Tuning a nanobody against a SinR-like protein

Our target is a SinR-like protein, with this sequence: MSVYAITYDLKKPNQDYDDLNEKIKSLGAYSKRFDSFWLVDSSLSASEIRDKLKKEIDSDDSLLVIETKKHWASFNLAEGACKWLKSESRTF

We start from this nanobody, numbered sequentially along its chain: QVQLVESGGGLAKPGGSLRLSCVATGTTGLIIPMGWYRQAPGKDRELVAEISLKGKTDYADSVKGRFTISRDDAKNAVYLQMSDLKSEDTAVYYCNIKVAYFRRGDEWSEAYWGQGTRVTVSS

Predicted structure:
Amino acid sequence: MSVYAITYDLKKPNQDYDDLNEKIKSLGAYSKRFDSFWLVDSSLSASEIRDKLKKEIDSDDSLLVIETKKHWASFNLAEGACKWLKSESRTF
Amino acid sequence: QVQLVESGGGLAKPGGSLRLSCVATGTTGLIIPMGWYRQAPGKDRELVAEISLKGKTDYADSVKGRFTISRDDAKNAVYLQMSDLKSEDTAVYYCNIKVAYFRRGDEWSEAYWGQGTRVTVSS
């Protein structure tokens, strides 16, 4: 289990990305606060996550999946996101 | 407090069938994905089947065509119909749900796991 940051740049902003969102939500417990940015607690590797998600985006879209460490800091981050990051359920 | 109650495991012969059930109680959020994982002795836990809120399913290659996942949102339940069972299906099966919470554009979820139900397939 690791906490991953997932971010992307989608070239077609008026398109419905419900399939991408559903796929991200299926990876594990998540925190969604910022646009085009997710935190996901998953047992998959970064490359496994990338391979699952790239099927839901176009070939000219960009995607980054990066494993995070527990030493985080924030300013004005929403209460839900902070509690999610502090939870004993997170495995950094 | 979220609790998952799993049932339906047990002993089966090759070619047989079992139906696993998992009922979630104590949720105050939306259950968005529901699924089944399994862990055989000496192996990592693997996804068996998952069903989205909209009913979209995803299966491990090893169970496609033999297992069927379904959900009943009125009961907060997920089911796994296992058919044509094989010895390699022997494992502890774990129910998994994710409960989503929403607050002013802030969305998050937590994953909850059942304690597991054993399935044994032997001649």

All structures here are computer models of target and binder together, and every binding outcome is a prediction drawn from them, not a measurement.

The first trial makes two mutations in the binder's CDR2, Glu50Gln and Lys56Arg, and the pair is predicted to be beneficial. Glu50 only grazed the target's Ser26, whereas the neutral Gln50 rests against it and hydrogen bonds to its backbone. Lys56 had no lasting partner, but Arg56 forms salt bridges with Asp19 and Glu22 on a target helix, plausibly because its broad charged tip can span neighboring acids. We cannot divide the credit, and both mutations are carried forward.

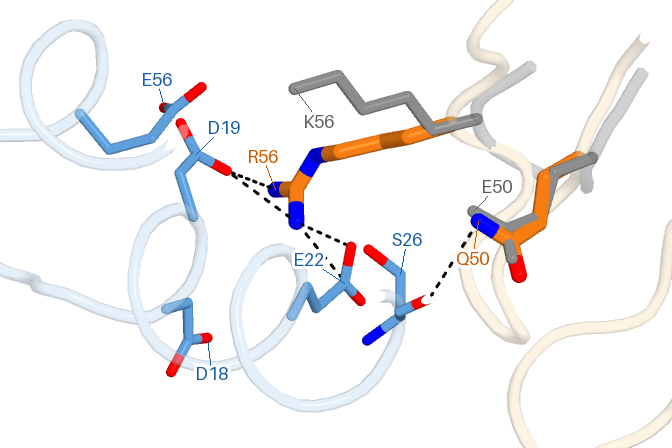
Lys56Arg and Glu50Gln near the target's Asp19, Glu22 and Ser26, with old side chains in gray, new ones in orange and target residues in blue. Dashes in these pictures mark polar contacts in a single prediction; some don't hold up in repeat predictions, and the text doesn't count them.

Next come Arg56Lys and, in CDR3, Arg104Pro, which score below the best design so far. The salt bridges from position 56 vanish, and the binder's Gln50 lets go of the target's Ser26. Position 104 has no steady contact either way. This suggests that positive charge alone is not enough at 56, although the proline may also cost something.

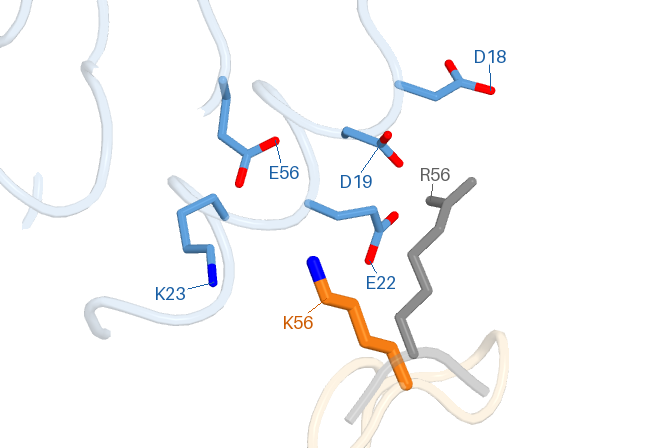
Arg56Lys beside the target's Asp18, Asp19, Glu22 and Lys23.

Ser52Asn in CDR2 with Ser109Ile in CDR3 is predicted to be strongly deleterious. Ser52 was hydrogen bonded to the target's Glu22. Ser109 paired backbone to backbone with Tyr30, on a target strand, and its own backbone also bonded to Trp84. The variant has no reliable placement on the target, so we cannot tell which change matters.

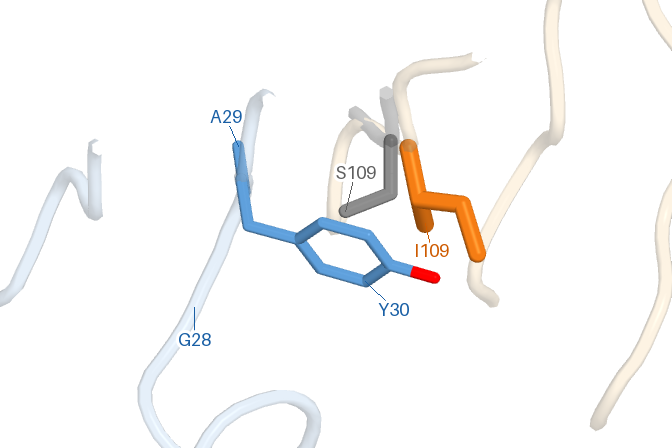
Ser109Ile with the target's Gly28, Ala29 and Tyr30.

Now take Gln50Glu with Glu107Asp in CDR3, a combination that scores far below the best design so far. Glu107 had a salt bridge to the target's Lys25, a hydrogen bond and close contact with Tyr30, and a backbone pairing with Lys32. Aspartate shortens that side chain, while Glu50 puts a charge back beside the target's Ser26. The model settles on no clear complex.

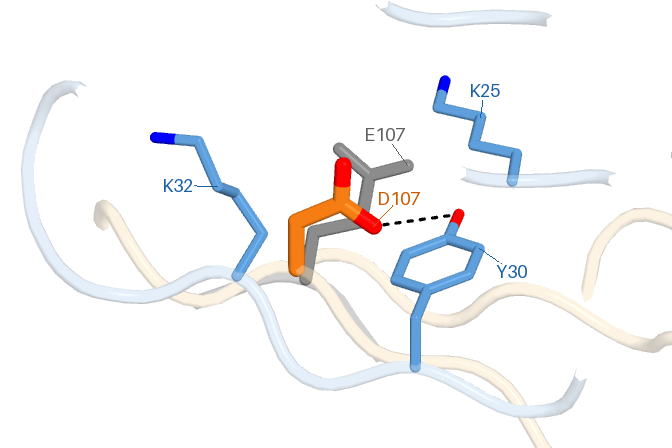
Glu107Asp with the target's Lys25, Tyr30 and Lys32.

Arg104Asp together with Glu107His is predicted to be highly deleterious. One mutation reverses a charge that had no steady partner, and the other removes the acid facing the target's Lys25. The binding mode becomes uncertain, leaving no new contacts to explain the loss.

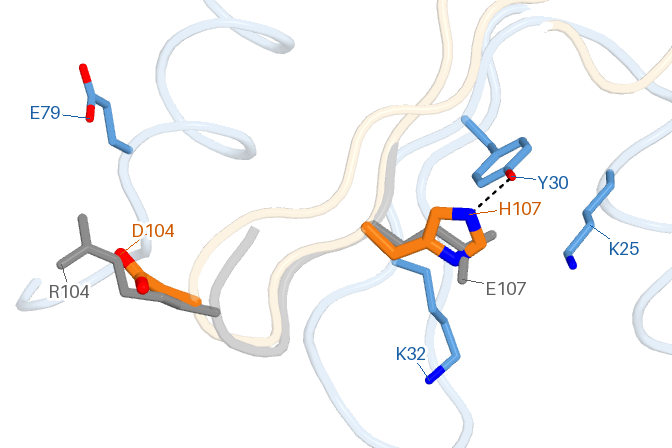
Glu107His and Arg104Asp, shown with the target's Lys25, Tyr30, Lys32 and Glu79.

The next trial pairs Pro33Asp in CDR1 with Glu110Leu in CDR3, and it scores below the best design so far. Asp33, like the proline, only skims the target's Lys25 and Ser26. Leu110 gives up a salt bridge with Arg90 for glancing contacts, probably a poor exchange. The binder's Ile32 and Gln50 also lose their hold on that helix.

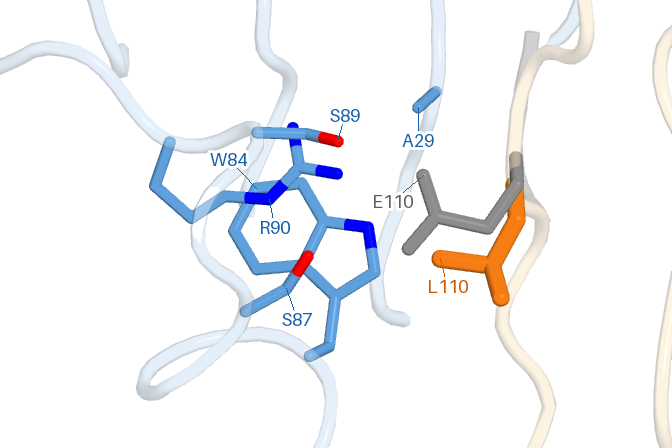
Glu110Leu among the target's Ala29, Trp84, Ser87, Ser89 and Arg90.

Gly105Glu and Asp106Ser, neighbors in CDR3, are together predicted to be deleterious. Glu105 gains a salt bridge with the target's Arg33, which the glycine hardly reached. But Asp106 lay against Arg33, Ala78 and Gly80 and hydrogen bonded to the backbone of Gly80 and Ala81, and serine manages only faint contacts. The new salt bridge apparently does not cover that loss.

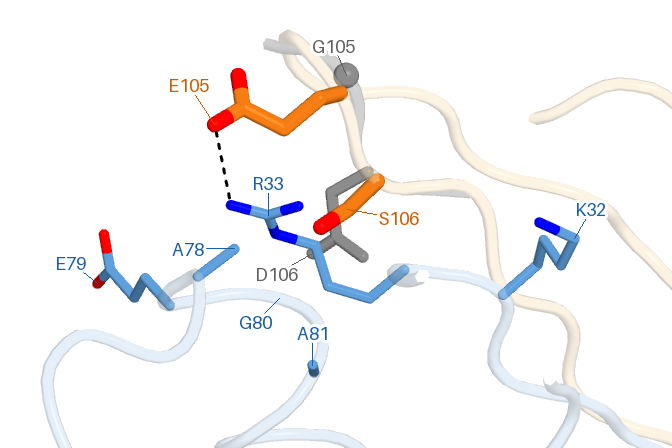
Asp106Ser and Gly105Glu beside the target's Lys32, Arg33, Gly80 and Ala81.

Ser52His, on its own, scores far below the best design so far. A ring replaces the small hydroxyl that bonded to the target's Glu22, and the nanobody can no longer be placed with confidence. Crowding against the helix is one possible reason.

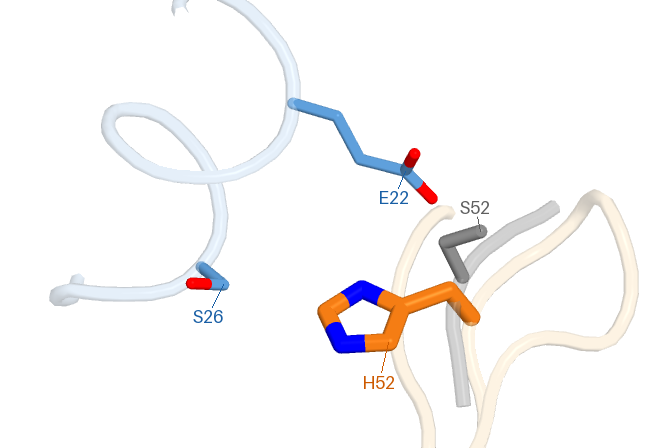
Ser52His near the target's Glu22 and Ser26.

Another single mutation, Asp106Thr, is predicted to be strongly deleterious, and it yields no dependable complex. The target's Gly80 and Ala81 lie at the start of a helix, where exposed backbone amides often welcome a carboxylate. Threonine, like serine, cannot supply one, which may be why neither stands in for aspartate.

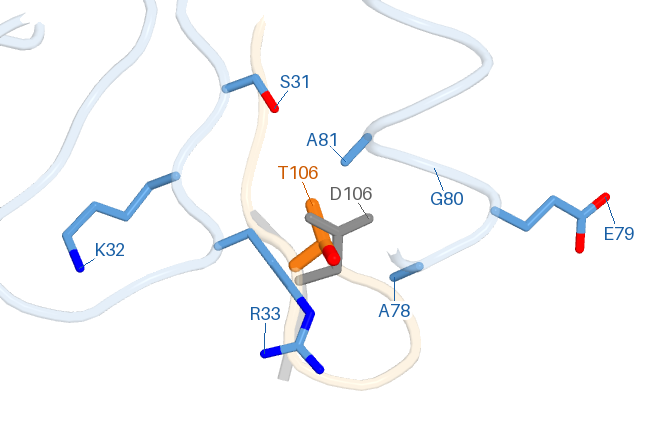
Asp106Thr with the target's Arg33, Ala78, Gly80 and Ala81.

With Ser52Trp and Asp58Gly, both in CDR2, the design scores below the best so far. Tryptophan brings bulk to the spot that bonded to the target's Glu22, and glycine removes the acid that paired with Lys23. Either could matter, and the modeled arrangement is too uncertain to say more.

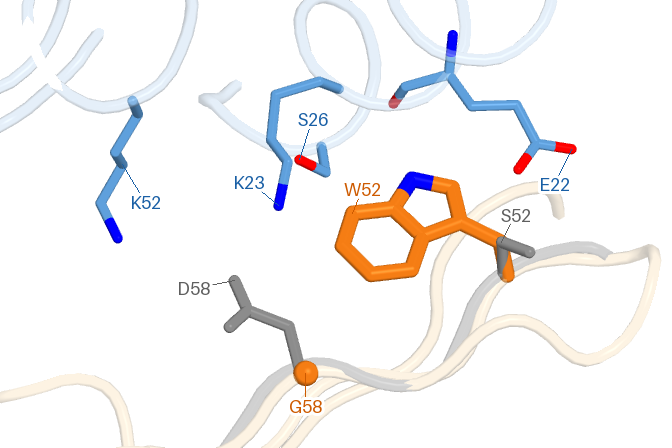
Asp58Gly and Ser52Trp near the target's Glu22, Lys23 and Ser26, with the variant laid onto the earlier design's pose.

Pro33Phe is predicted to be strongly beneficial. Where proline just brushed the target's Lys25 and Ser26, the phenyl ring lies against both and against Glu22. Even charged residues have nonpolar stems, and the ring probably covers these in a way that neither proline nor aspartate can. The gain comes although the binder's Lys54 loses its salt bridge to Asp18 and its contact with Glu22, and Gln50 sits less snugly on Ser26. We carry Phe33 forward.

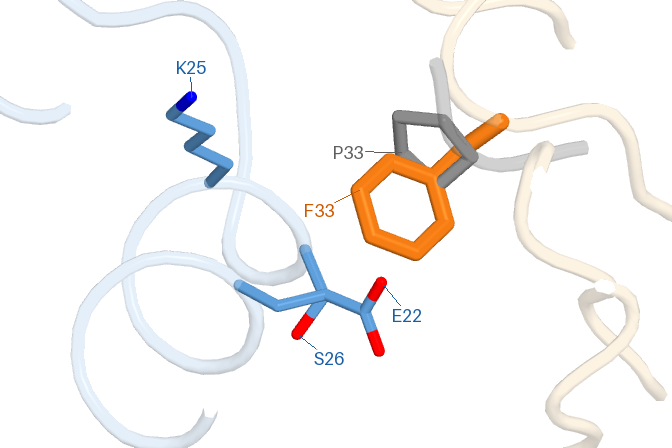
Pro33Phe with the target's Glu22, Lys25 and Ser26.

Ser109Asn with Glu110Thr scores far below this new best design. Asn109 still touches the target's Tyr30 and bonds to the backbone there and at Gly28, but the backbone-to-backbone pairing and the bond to Trp84 are gone. Thr110 loses the salt bridge to Arg90. The binder's Trp108 and Lys98 shed contacts too, suggesting that CDR3 loosens more widely.

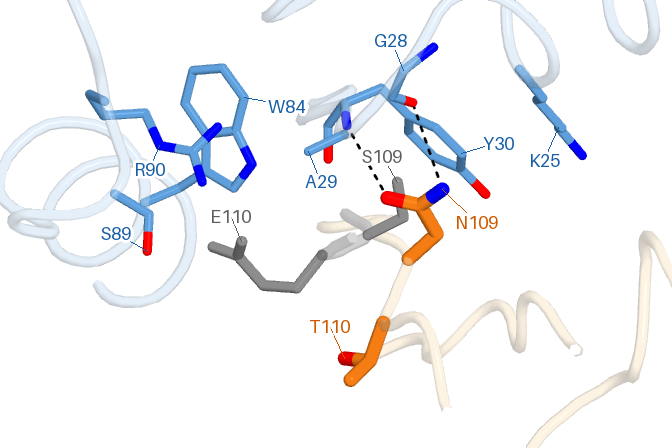
Ser109Asn and Glu110Thr with the target's Gly28, Tyr30, Trp84 and Arg90.

Alone, Ser109Lys is predicted to be highly deleterious, with no trustworthy fit to the target. The serine sat close against the strand at Tyr30, so a long, charged side chain may simply have no suitable place there.

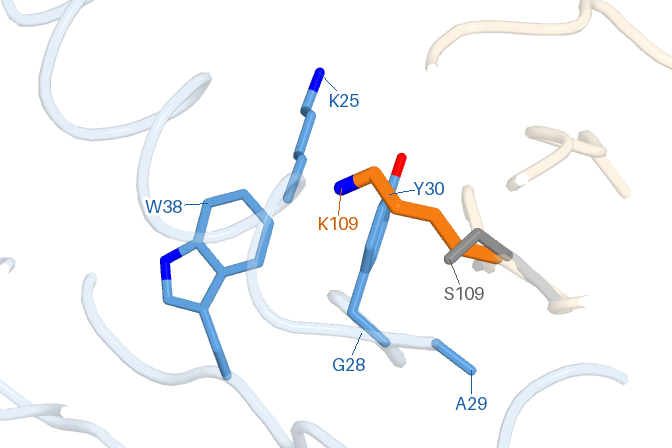
Ser109Lys near the target's Lys25, Ala29, Tyr30 and Trp38, with the variant laid onto the earlier design's pose.

Then we have Ser52Lys with Ser109Asp, which scores below the best design so far. Ser52 by now only grazes the target's Glu22, and Lys52 leans on it without forming a salt bridge, so a longer residue can be accommodated here. Asp109 keeps the pairing with Tyr30 but drops the bond to Trp84. Elsewhere, the binder's Lys54 regains Asp18, while Arg56 loses Asp19 and sits near the like-charged Lys23. Neither mutation can be singled out.

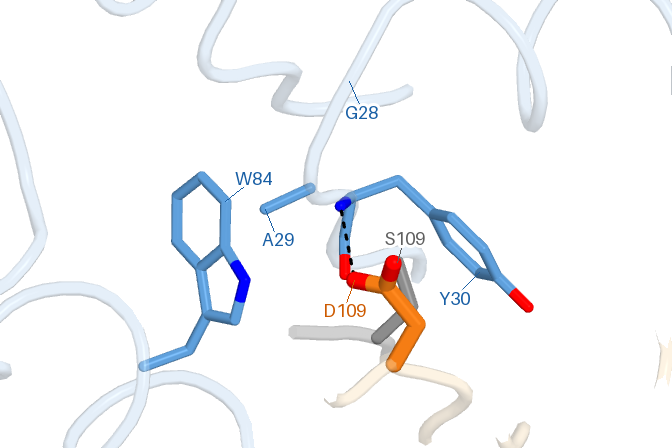
Ser109Asp with the target's Gly28, Ala29, Tyr30 and Trp84.

Ile32Thr in CDR1, combined with Asp106Phe, is predicted to be deleterious. Ile32 nestled against the target's Lys25 and Tyr30, and the smaller, polar threonine holds neither. Phe106 spreads over Ser31, Lys32, Arg33, Gly80 and Ala81, yet loses the backbone hydrogen bonds. Broad contact at 106 seems unable to offset these combined losses.

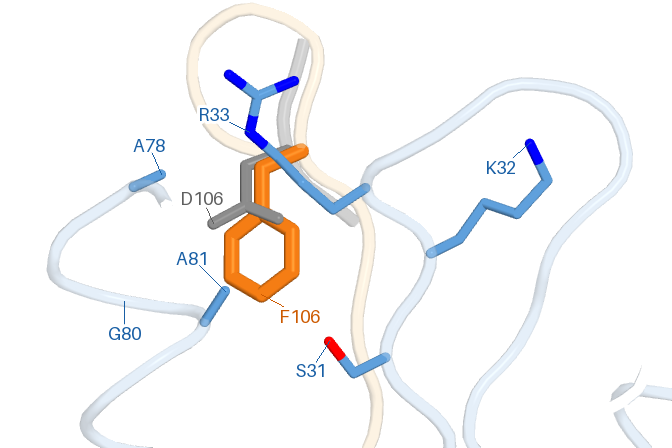
Asp106Phe with the target's Ser31, Lys32, Arg33, Gly80 and Ala81.

Glu107Ser is predicted to be neutral, so we keep the glutamate. Serine loses the salt bridge to the target's Lys25 and the close fit against Tyr30, but retains a hydrogen bond to Tyr30 and the backbone pairing with Lys32. That salt bridge evidently contributes little in this model, perhaps because it competes with water.

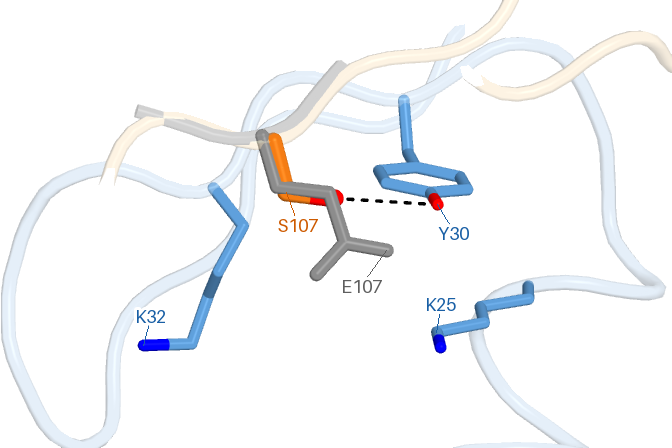
Ile32's neighboring interface site, Glu107Ser, with the target's Lys25, Tyr30 and Lys32.

Ile32Trp and Ser52Arg together score far below the best design so far. Both enlarge side chains facing the same target helix, one at Lys25 and the other at Glu22. Overfilling is possible, but without a credible complex it remains a guess.

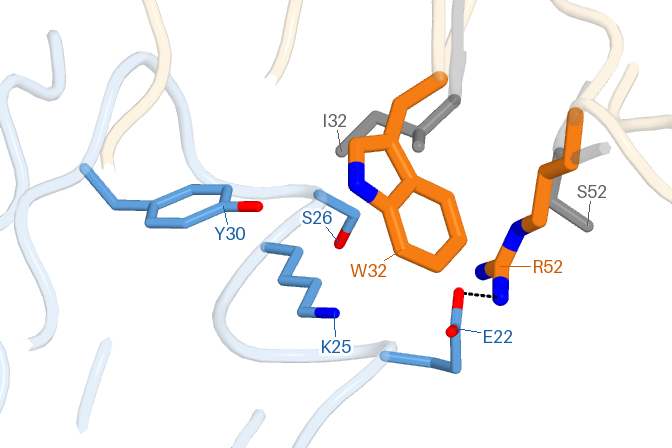
Ile32Trp and Ser52Arg near the target's Glu22, Lys25, Ser26 and Tyr30.

Gly105Glu returns, now with Trp108Tyr, and the pair is predicted to be beneficial. Trp108 touched the target's Ser31, Gly80 and Trp84, while the smaller tyrosine keeps only Trp84. Glu105 lightly touches Arg33 and Ala78, with no salt bridge this time. The binder's Arg103 now rests on Gly80 and bonds to its backbone, as Asp106 gives up its own bond there. The mutated residues' contacts do not explain the gain, though a resettled loop might. Both mutations are carried forward.

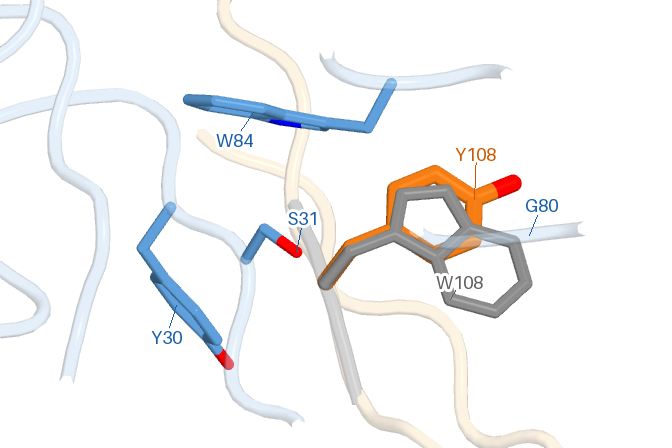
Trp108Tyr with the target's Tyr30, Ser31, Gly80 and Trp84.

Glu107Asp, this time alone, scores level with the best design so far, and the glutamate stays. Aspartate loses the contacts with the target's Lys25 and Tyr30, keeping only the backbone pairing with Lys32. As with serine, the backbone appears to be what counts. The earlier drop with Gln50Glu may therefore reflect that partner mutation or the different background.

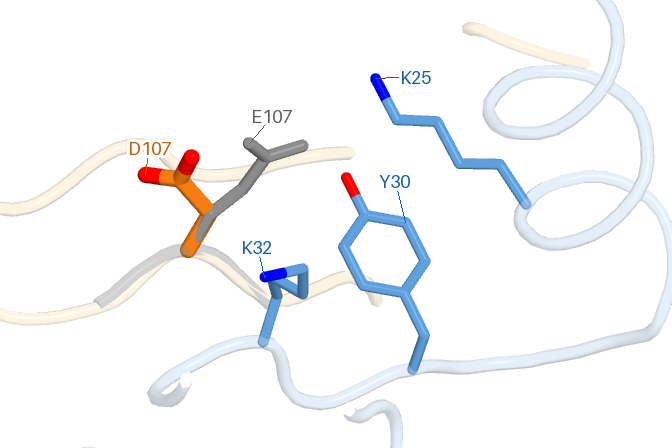
Glu107Asp alongside the target's Lys25, Tyr30 and Lys32.

The best design overall carries Pro33Phe, Glu50Gln, Lys56Arg, Gly105Glu and Trp108Tyr. It scores far above the starting nanobody, with a confidently modeled interface, and its sequence is: QVQLVESGGGLAKPGGSLRLSCVATGTTGLIIFMGWYRQAPGKDRELVAQISLKGRTDYADSVKGRFTISRDDAKNAVYLQMSDLKSEDTAVYYCNIKVAYFRREDEYSEAYWGQGTRVTVSS

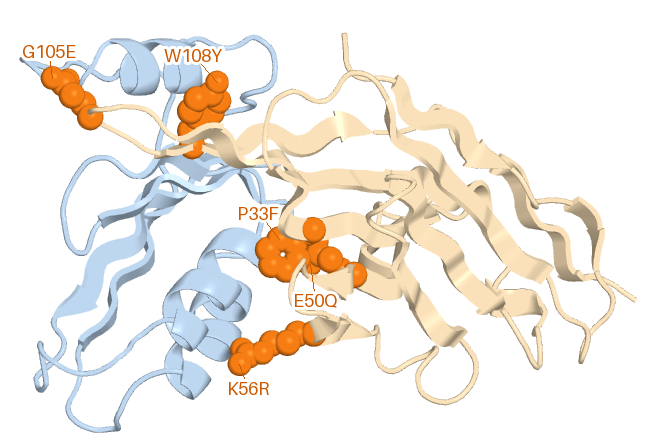
The whole final complex, with the target in pale blue, the binder in pale orange and the side chains that differ from the start as orange spheres.

So what does this target want from a binder? Along its helix from Asp19 to Ser26, the predictions favor an aromatic ring at binder position 33, the clearest single gain. They also favor Gln50 for the backbone of Ser26, Arg56 for the acidic Asp19 and Glu22, and a midsized hydrophobic residue, Ile32, against Lys25 and Tyr30, although these were only changed in pairs.

Along the target's strand from Tyr30 to Lys32, the predictions favor a CDR3 that pairs through its backbone, with a small serine at 109. Position 107 is more forgiving, accepting glutamate, serine or aspartate. Nearby, the favored arrangement has Asp106 at the helix beginning with Gly80 and Ala81, Arg103 on Gly80, an aromatic residue at 108 against Trp84, and an acid at 110 for Arg90.

The predictions argue against enlarging Ser52 or Ser109 and against replacing Asp106, since every variant tried at those positions scores lower, whether the mutation comes alone or with a partner. They also caution against judging a design by its salt bridges, because in these models the fit against the helix and the backbone hydrogen bonds often seem to matter more.